The starting design is an 86-residue minibinder that lays its second and third helices, and the loop between them, against the strands of a DUF3060 domain-containing protein from Streptomyces.

Target sequence: MIRHAVRALCAASLIVTPLALSTPAHAVTCTVNGIPRTATNLTGTAGSDYIRCTSIPSAHSVDGLGGSDYIVVTGTVAQGAAVRGGAGSDYLQVNVNNGTVSGGEGIDYCRVSSGNPPQSDCESR

Starting binder sequence: SDDDDVSDEEFIEYLKEALKDPENYEPPAVGGKAAIIQVIINPGVPPEFMKDVFQELSTETLKKILELVKDKEEVKKVIEEVLKER

The two are predicted to dock like this:
């Protein structure tokens, strides 16, 4: 009944509580233009992308590729991890950076709240 | 197949929803136009980055955005600059 009577035609599930399964530590979890993606080396498209990630594990990367990309990391870029804007004008917003944040080619704007500063290819200097 | 790239009219409707509650907006799959919505609703985005992103929109769509964001002076200023250069 509860499961069948859940009127959230789009959204409500109940007894099946959202126990999120842990993703393997060797994959980064992001949305690219609202679509969930999981990869070791996650890339955007040649066009402008909005990429939102939680945390990026060591030895993993996120690269916007071309276009004007808006990349957000709400958690941590681990030591040995990287975020790259790529080519074009990019805006990178990273909460904690223990790895590398790089604008790439073109004019890029990088904001890091704590940890290692972004690379010198960011124009936010 | 999914439509990752929404029309300008669909984009305007998503923008209206985002403007109602920007702090709690969860972007739907709007393709590359997702970046444009985020530029409009998030504070502190560099004006030069806004300008680059707004170049992707038609003059007609930019004018519609101006009517929607009357109280976002930095966003308005950048859009007006883009329109003036066209």
């Amino acid at each position: 009944m509860i499961r069948h009577a859940v009127r959230a035609l789009c959204a409500a599930s109940l007894i099946v509580t959202p126990l999120a399964l842990s993703t393997p530590a060797h994959a980064v979890t992001c949305t690219v233009n609202g679509i969930p993606r999981t990869a070791t080396n996650l890339t955007g498209t040649a066009g402008s992308d909005y990429i939102r990630c939680t945390s990026i594990p060591s030895a993993h990367s996120v690269d916007g590729l071309g276009g004007s990309d808006y990349i957000v990391v709400t958690g941590t870029v681990a030591q040995g991890a990287a975020v790259r804007g790529g080519a074009g004008s990019d805006y990178l917003q990273v909460n904690v950076n223990n790895g590398t944040v790089s604008g790439g080619e073109g004019i890029d704007y990088c904001r890091v709240s704590s940890g290692n500063p972004p690379q010198s290819d960011c124009e936010s200097r | 197949s999914d439509d990752d790239d929404v029309s300008d009219e669909e984009f305007i409707e998503y923008l209206k929803e985002a403007l109602k509650d920007p702090e709690n907006y969860e972007p739907p799959a709007v393709g590359g136009k997702a970046a444009i919505i985020q530029v409009i609703i998030n504070p502190g985005v560099p004006p030069e980055f806004m300008k680059d992103v707004f170049q992707e929109l038609s003059t007609e769509t930019l004018k519609k955005i101006l009517e929607l964001v009357k109280d976002k002076e930095e966003v308005k200023k950048v859009i007006e600059e883009v329109l003036k250069e066209r």

On the binder's second helix, A34, A35 and Q38 rest against target Y50, while Q38 and V39 meet target Y70. In the following loop, N42 hydrogen-bonds to target Y70, V45 and P46 lean on target Y91, and P46 also reaches target Y109. The third helix presents E48, F49, D52 and E56 to the target.

All structures and effects described here are computational predictions, judged at the interface rather than measured. Each variant makes one substitution in the reference, the best design so far.

## E48W

Should E48W go into the next round of design? No, it is predicted to undermine binding. Binder E48 lies against target Y109, and tryptophan keeps that contact while reaching target S89, I107 and D108. Binder P27 also gains contact with target Y50. These additions do not explain the decline, and E48 stays.

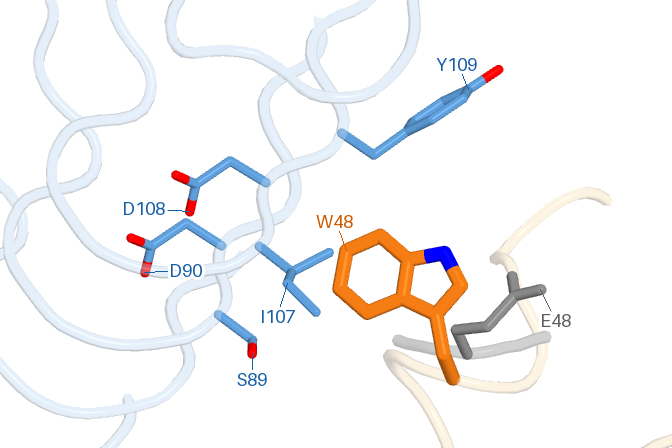
E48W beside target S89, I107, D108 and Y109, with the old side chain gray, the new one orange and target residues blue. These views use one predicted model apiece and draw its polar contacts as dashes; the discussion ignores those that don't recur across predictions.

## F49V

Is F49V positive, negative or neutral for affinity? Strongly negative, by prediction. Binder F49 spreads its ring across target S68, D69, Y70, S89, D90 and Y91. With valine, the binder has no reliable modelled placement, plausibly because such a short side chain cannot span the patch.

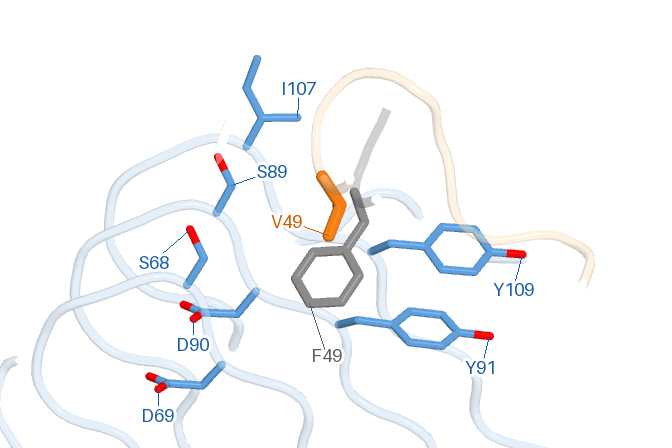
F49V with target S68, D69, S89, D90 and Y91.

## G44W

Should the G44W variant bind worse than the reference? Yes, it is expected to bind far worse. G44, in the binder's connecting loop, only grazes target Y91 and R111. Tryptophan leaves the docking uncertain, so the loop may need glycine's small size or backbone freedom.

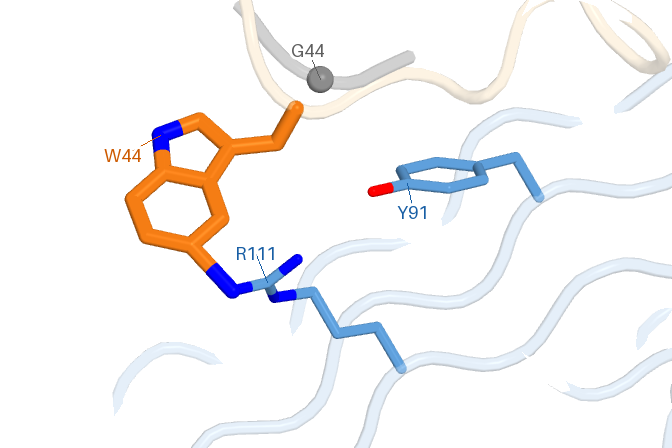
G44W near target Y91 and R111.

## M50K

Is binding enhanced by M50K? No, predicted binding is greatly diminished. M50, on the binder's third helix, has no lasting contact with the target, yet lysine yields no convincing complex. Methionine may support the binder's own fold in a place where a charge is unwelcome.

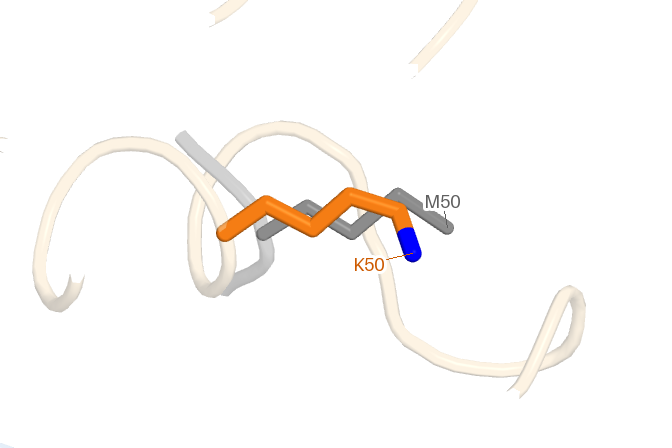
M50K, with no target residue near enough to draw.

## Q38L

Will Q38L let the binder engage the target more strongly? No, much less strongly in the prediction. Binder Q38 lies against target Y50 and Y70, and with leucine no dependable binding position emerges. Glutamine's unbranched stem and polar tip may suit these tyrosines better than a branched hydrocarbon does.

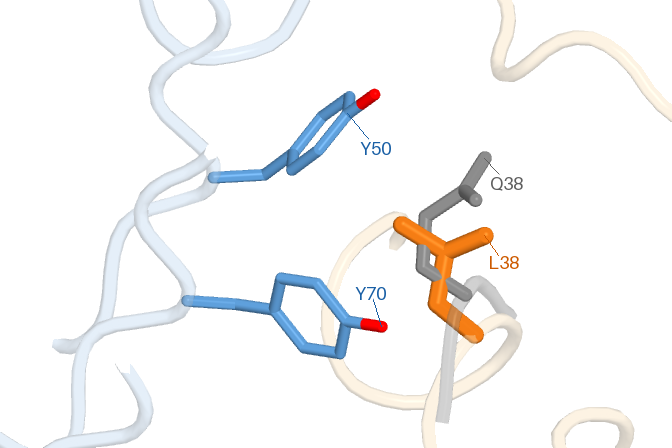
Q38L beside target Y50 and Y70.

## F49K

Does F49K belong in the next round? No, it severely undermines modelled binding. Lysine replaces the binder ring that covers the strands around target Y70 and Y91, and the complex becomes uncertain. A flexible, charged chain is probably a poor substitute for a flat, nonpolar face.

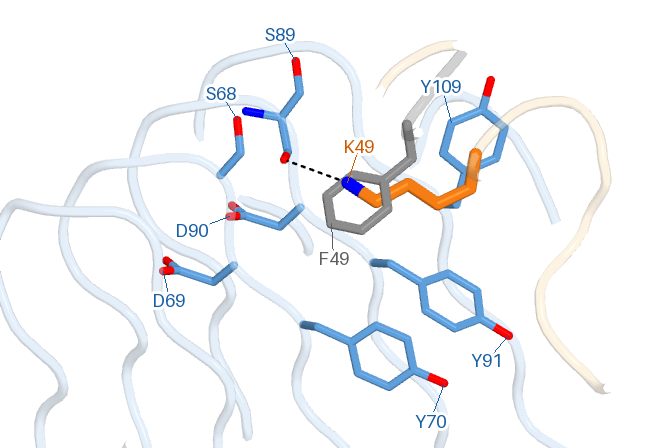
F49K with target S68, D69, Y70, S89, D90 and Y91.

## D52A

How does D52A rate for affinity? Positive, according to the prediction. On the binder's third helix, D52 touches and hydrogen-bonds to target S89, whereas alanine only brushes target S68 and S89. That bond may not repay the cost of holding a negative charge near target D69 and D90. D52A joins the reference.

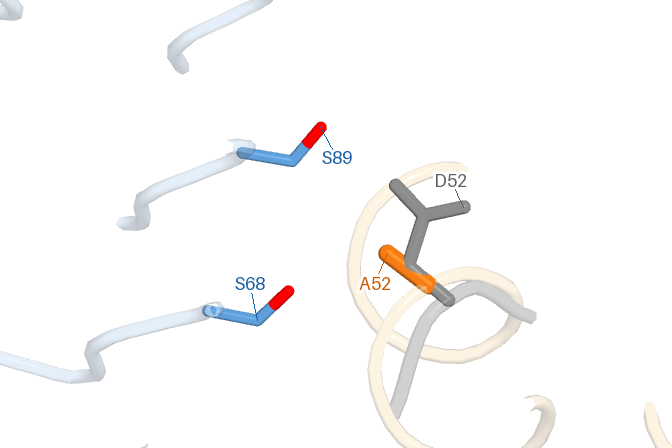
D52A near target S68 and S89.

## E56K

Would E56K bind worse than this new reference? No, predicted binding is about the same. Glutamate and lysine at this third-helix position both hydrogen-bond to target S48, suggesting that the sign of the charge matters little here. The reference keeps E56.

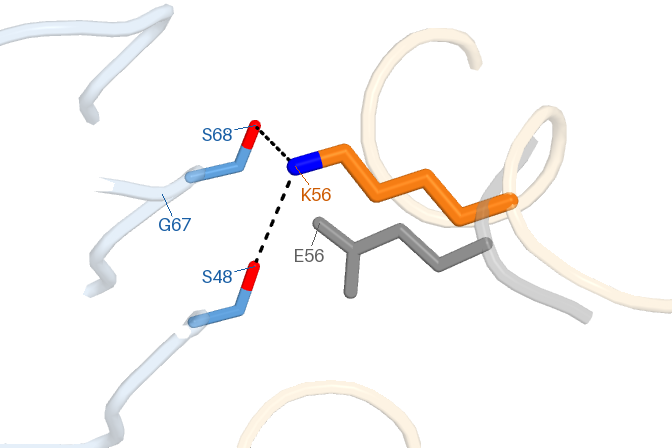
E56K with target S48, G67 and S68.

## E56T

Does E56T enhance binding? No, computed binding is essentially unaltered. The shorter threonine gives up the hydrogen bond to target S48 and finds no consistent partner, so that bond appears dispensable. The substitution is not carried forward.

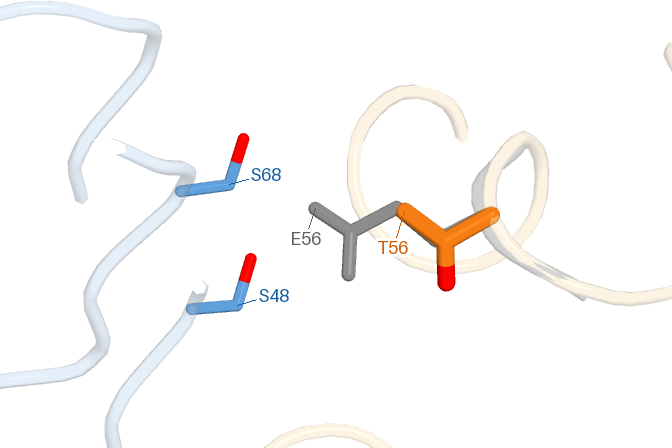
E56T near target S48 and S68.

## V53L

Will V53L give the binder a stronger hold? Yes, a stronger hold is predicted. Valine on the binder's third helix scarcely reaches target S68, while leucine settles against it. The extra length probably fills a small gap. V53L joins D52A in the reference.

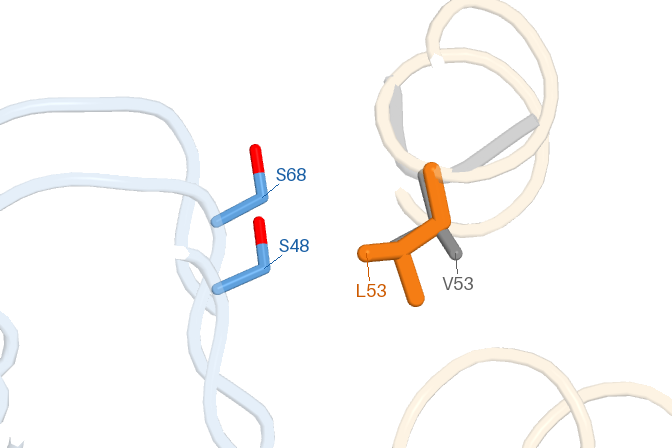
V53L beside target S48 and S68.

## F49M

Should F49M be carried forward? No, it is expected to weaken binding greatly. Methionine retains target S68, D69, D90 and Y91 but loses Y70 and S89. Binder V39 and V45 also part from target Y70. Hydrophobicity alone seems insufficient, and the ring may help seat neighbouring side chains.

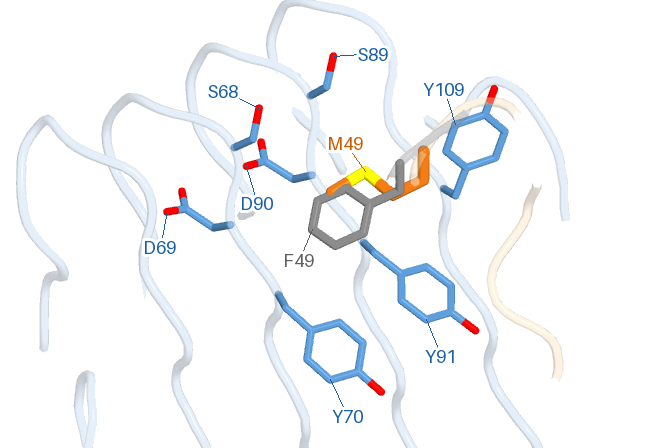
F49M among target S68, D69, Y70, S89, D90 and Y91.

## L53F

Is L53F a gain, a loss or neither for affinity? A large predicted loss. Phenylalanine keeps leucine's contact with target S68 and adds D69, but binder F49 leaves target S68 and picks up Y109. Binder E48 loses target Y109, and binder A34 loses target N33. The bulkier side chain may crowd F49 and shift the interface, so L53 stays.

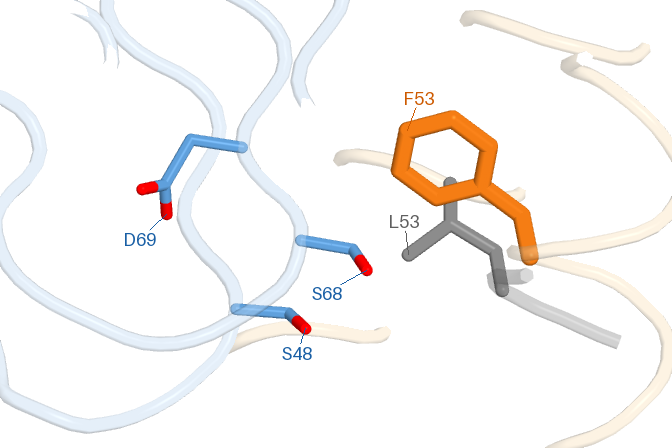
L53F with target S48, S68 and D69.

## P27Q

Should the P27Q variant bind worse than the reference? No, it is predicted to bind better. Proline in this binder loop only skims target N33, G34 and Y50, whereas glutamine rests against Y50. Its longer, more flexible side chain probably reaches the tyrosine more easily. P27Q joins D52A and V53L in the reference.

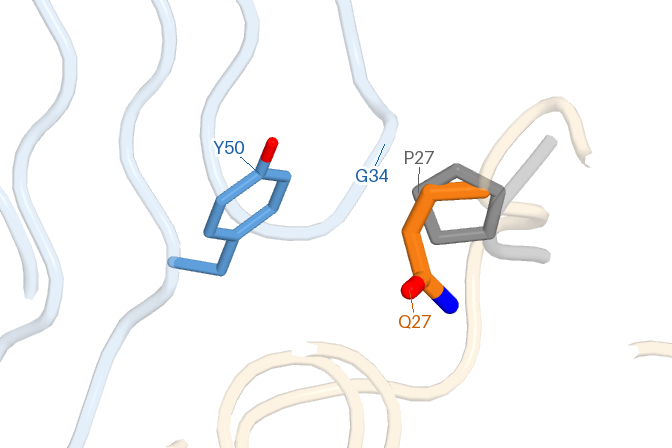
P27Q beside target G34 and Y50.

## Q38K

Is binding improved by Q38K? No, modelled binding falls sharply. Like glutamine, lysine contacts target Y50 and Y70. However, binder Q27 loses target Y50, and the backbone hydrogen bond from binder G44 to target R111 disappears. Together with Q38L, this suggests a need for glutamine's particular shape and neutral polarity.

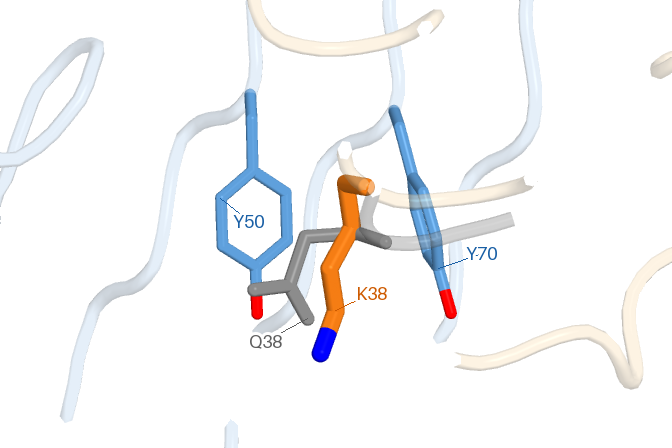
Q38K next to target Y50 and Y70.

## P46W

Will P46W make the binder engage more strongly? No, it is predicted to engage less strongly. Tryptophan preserves proline's contacts with target Y91 and Y109 and adds target R125, so the contacts offer no clear cause. Proline's rigidity may help shape the binder's connecting loop.

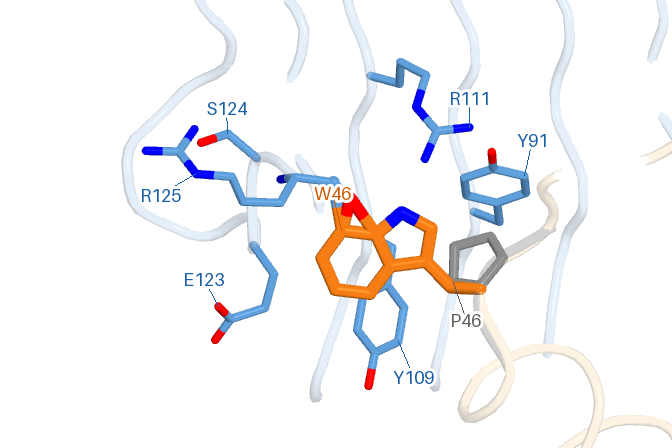
P46W with target Y91, Y109, R111 and R125.

## F49Q

Should F49Q advance to the next round? No, it lowers predicted affinity. Glutamine keeps target D90 and Y91 and hydrogen-bonds to the backbone of target I107, but gives up S68, D69, Y70 and S89. The new bond apparently cannot replace the ring's broad coverage.

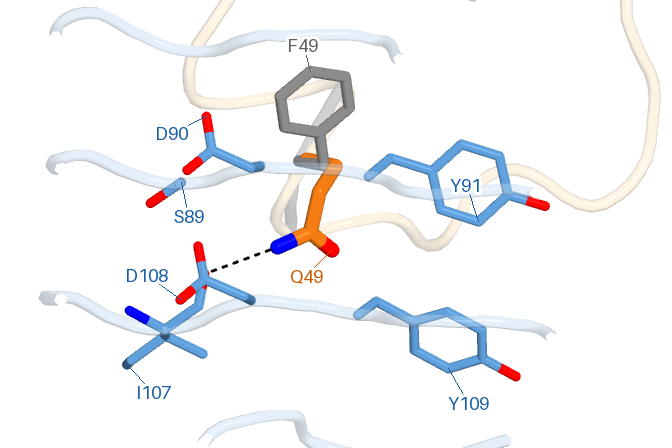
F49Q near target D90, Y91 and I107, with the old binder laid onto the new pose.

## S1L

Is S1L positive, negative or neutral for affinity? Most likely neutral, as computed. The binder's first residue makes only glancing contact with target T45 and D49, and leucine forms no persistent contact. This end seems to contribute little, and S1 stays.

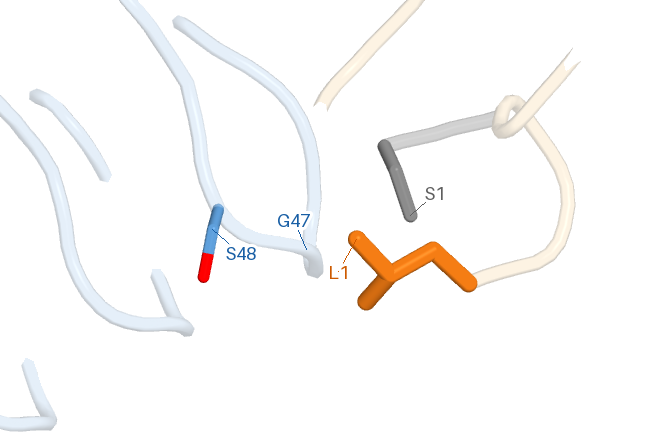
S1L near target G47 and S48, with the old binder superimposed on the new pose.

## F49V in the current reference

With D52A, V53L and P27Q in place, should F49V bind worse than the reference? Yes, far worse in the prediction. Valine touches target Y91 and Y109, abandoning S68, D69, Y70, S89 and D90. Binder N42 comes to rest against target Y70, but this does not appear to compensate for the missing ring.

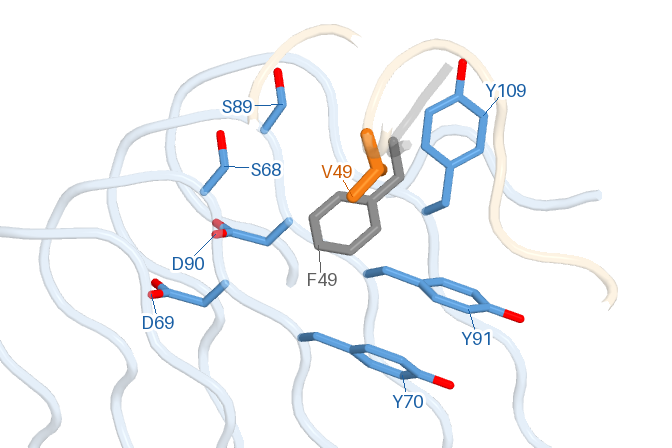
F49V with target S68, Y70, S89, Y91 and Y109.

## Q27W

Is binding enhanced by Q27W? No, expected binding is much diminished. Binder Q27 lies against target Y50, while tryptophan merely brushes target G34. The backbone hydrogen bond from binder G44 to target R111 is also lost. The large ring probably cannot fit where glutamine does, and Q27 stays.

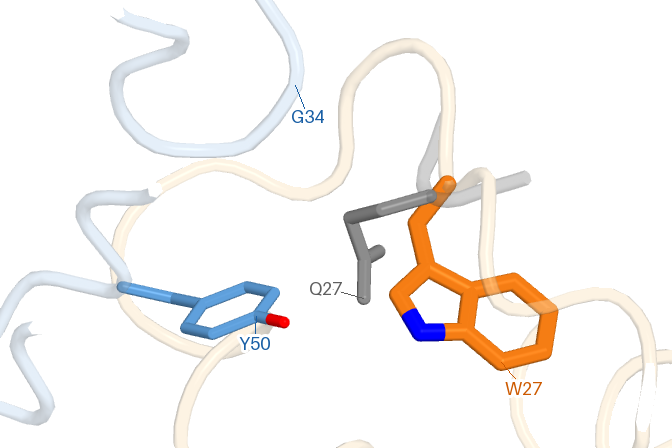
Q27W near target G34 and Y50.

## What this target wants

The best design overall carries P27Q, D52A and V53L. It is predicted to bind far better than the starting design, and its interface is modelled with confidence.

Final binder sequence: SDDDDVSDEEFIEYLKEALKDPENYEQPAVGGKAAIIQVIINPGVPPEFMKALFQELSTETLKKILELVKDKEEVKKVIEEVLKER

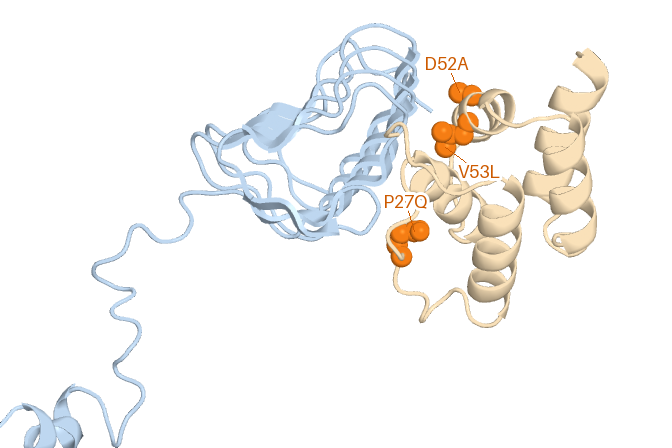
The final complex, with the target pale blue, the binder pale orange and the side chains changed by P27Q, D52A and V53L as orange spheres.

The predictions favor a binder that fits closely over target Y50, Y70, Y91 and Y109 and the neighbouring strand surface. Phenylalanine at binder position 49 is central, outperforming valine, lysine, methionine and glutamine. Glutamine is preferred at binder position 38, against target Y50 and Y70, and at position 27, against Y50. The binder's connecting loop does best with G44, whose backbone bonds to target R111, and P46, which meets target Y91 and Y109. Binder A29, A34, A35, V39 and V45 add nonpolar contacts, though no alternatives were tried there.

Along the binder's third helix, the predictions favor a small, uncharged alanine at 52 and a medium-sized leucine at 53, against target S68. Binder positions 1 and 56 tolerate the substitutions tried. The models argue against lysine in place of binder M50, and against extra aromatic bulk at binder positions 27, 44, 46, 48 and 53, even where it touches more of the target.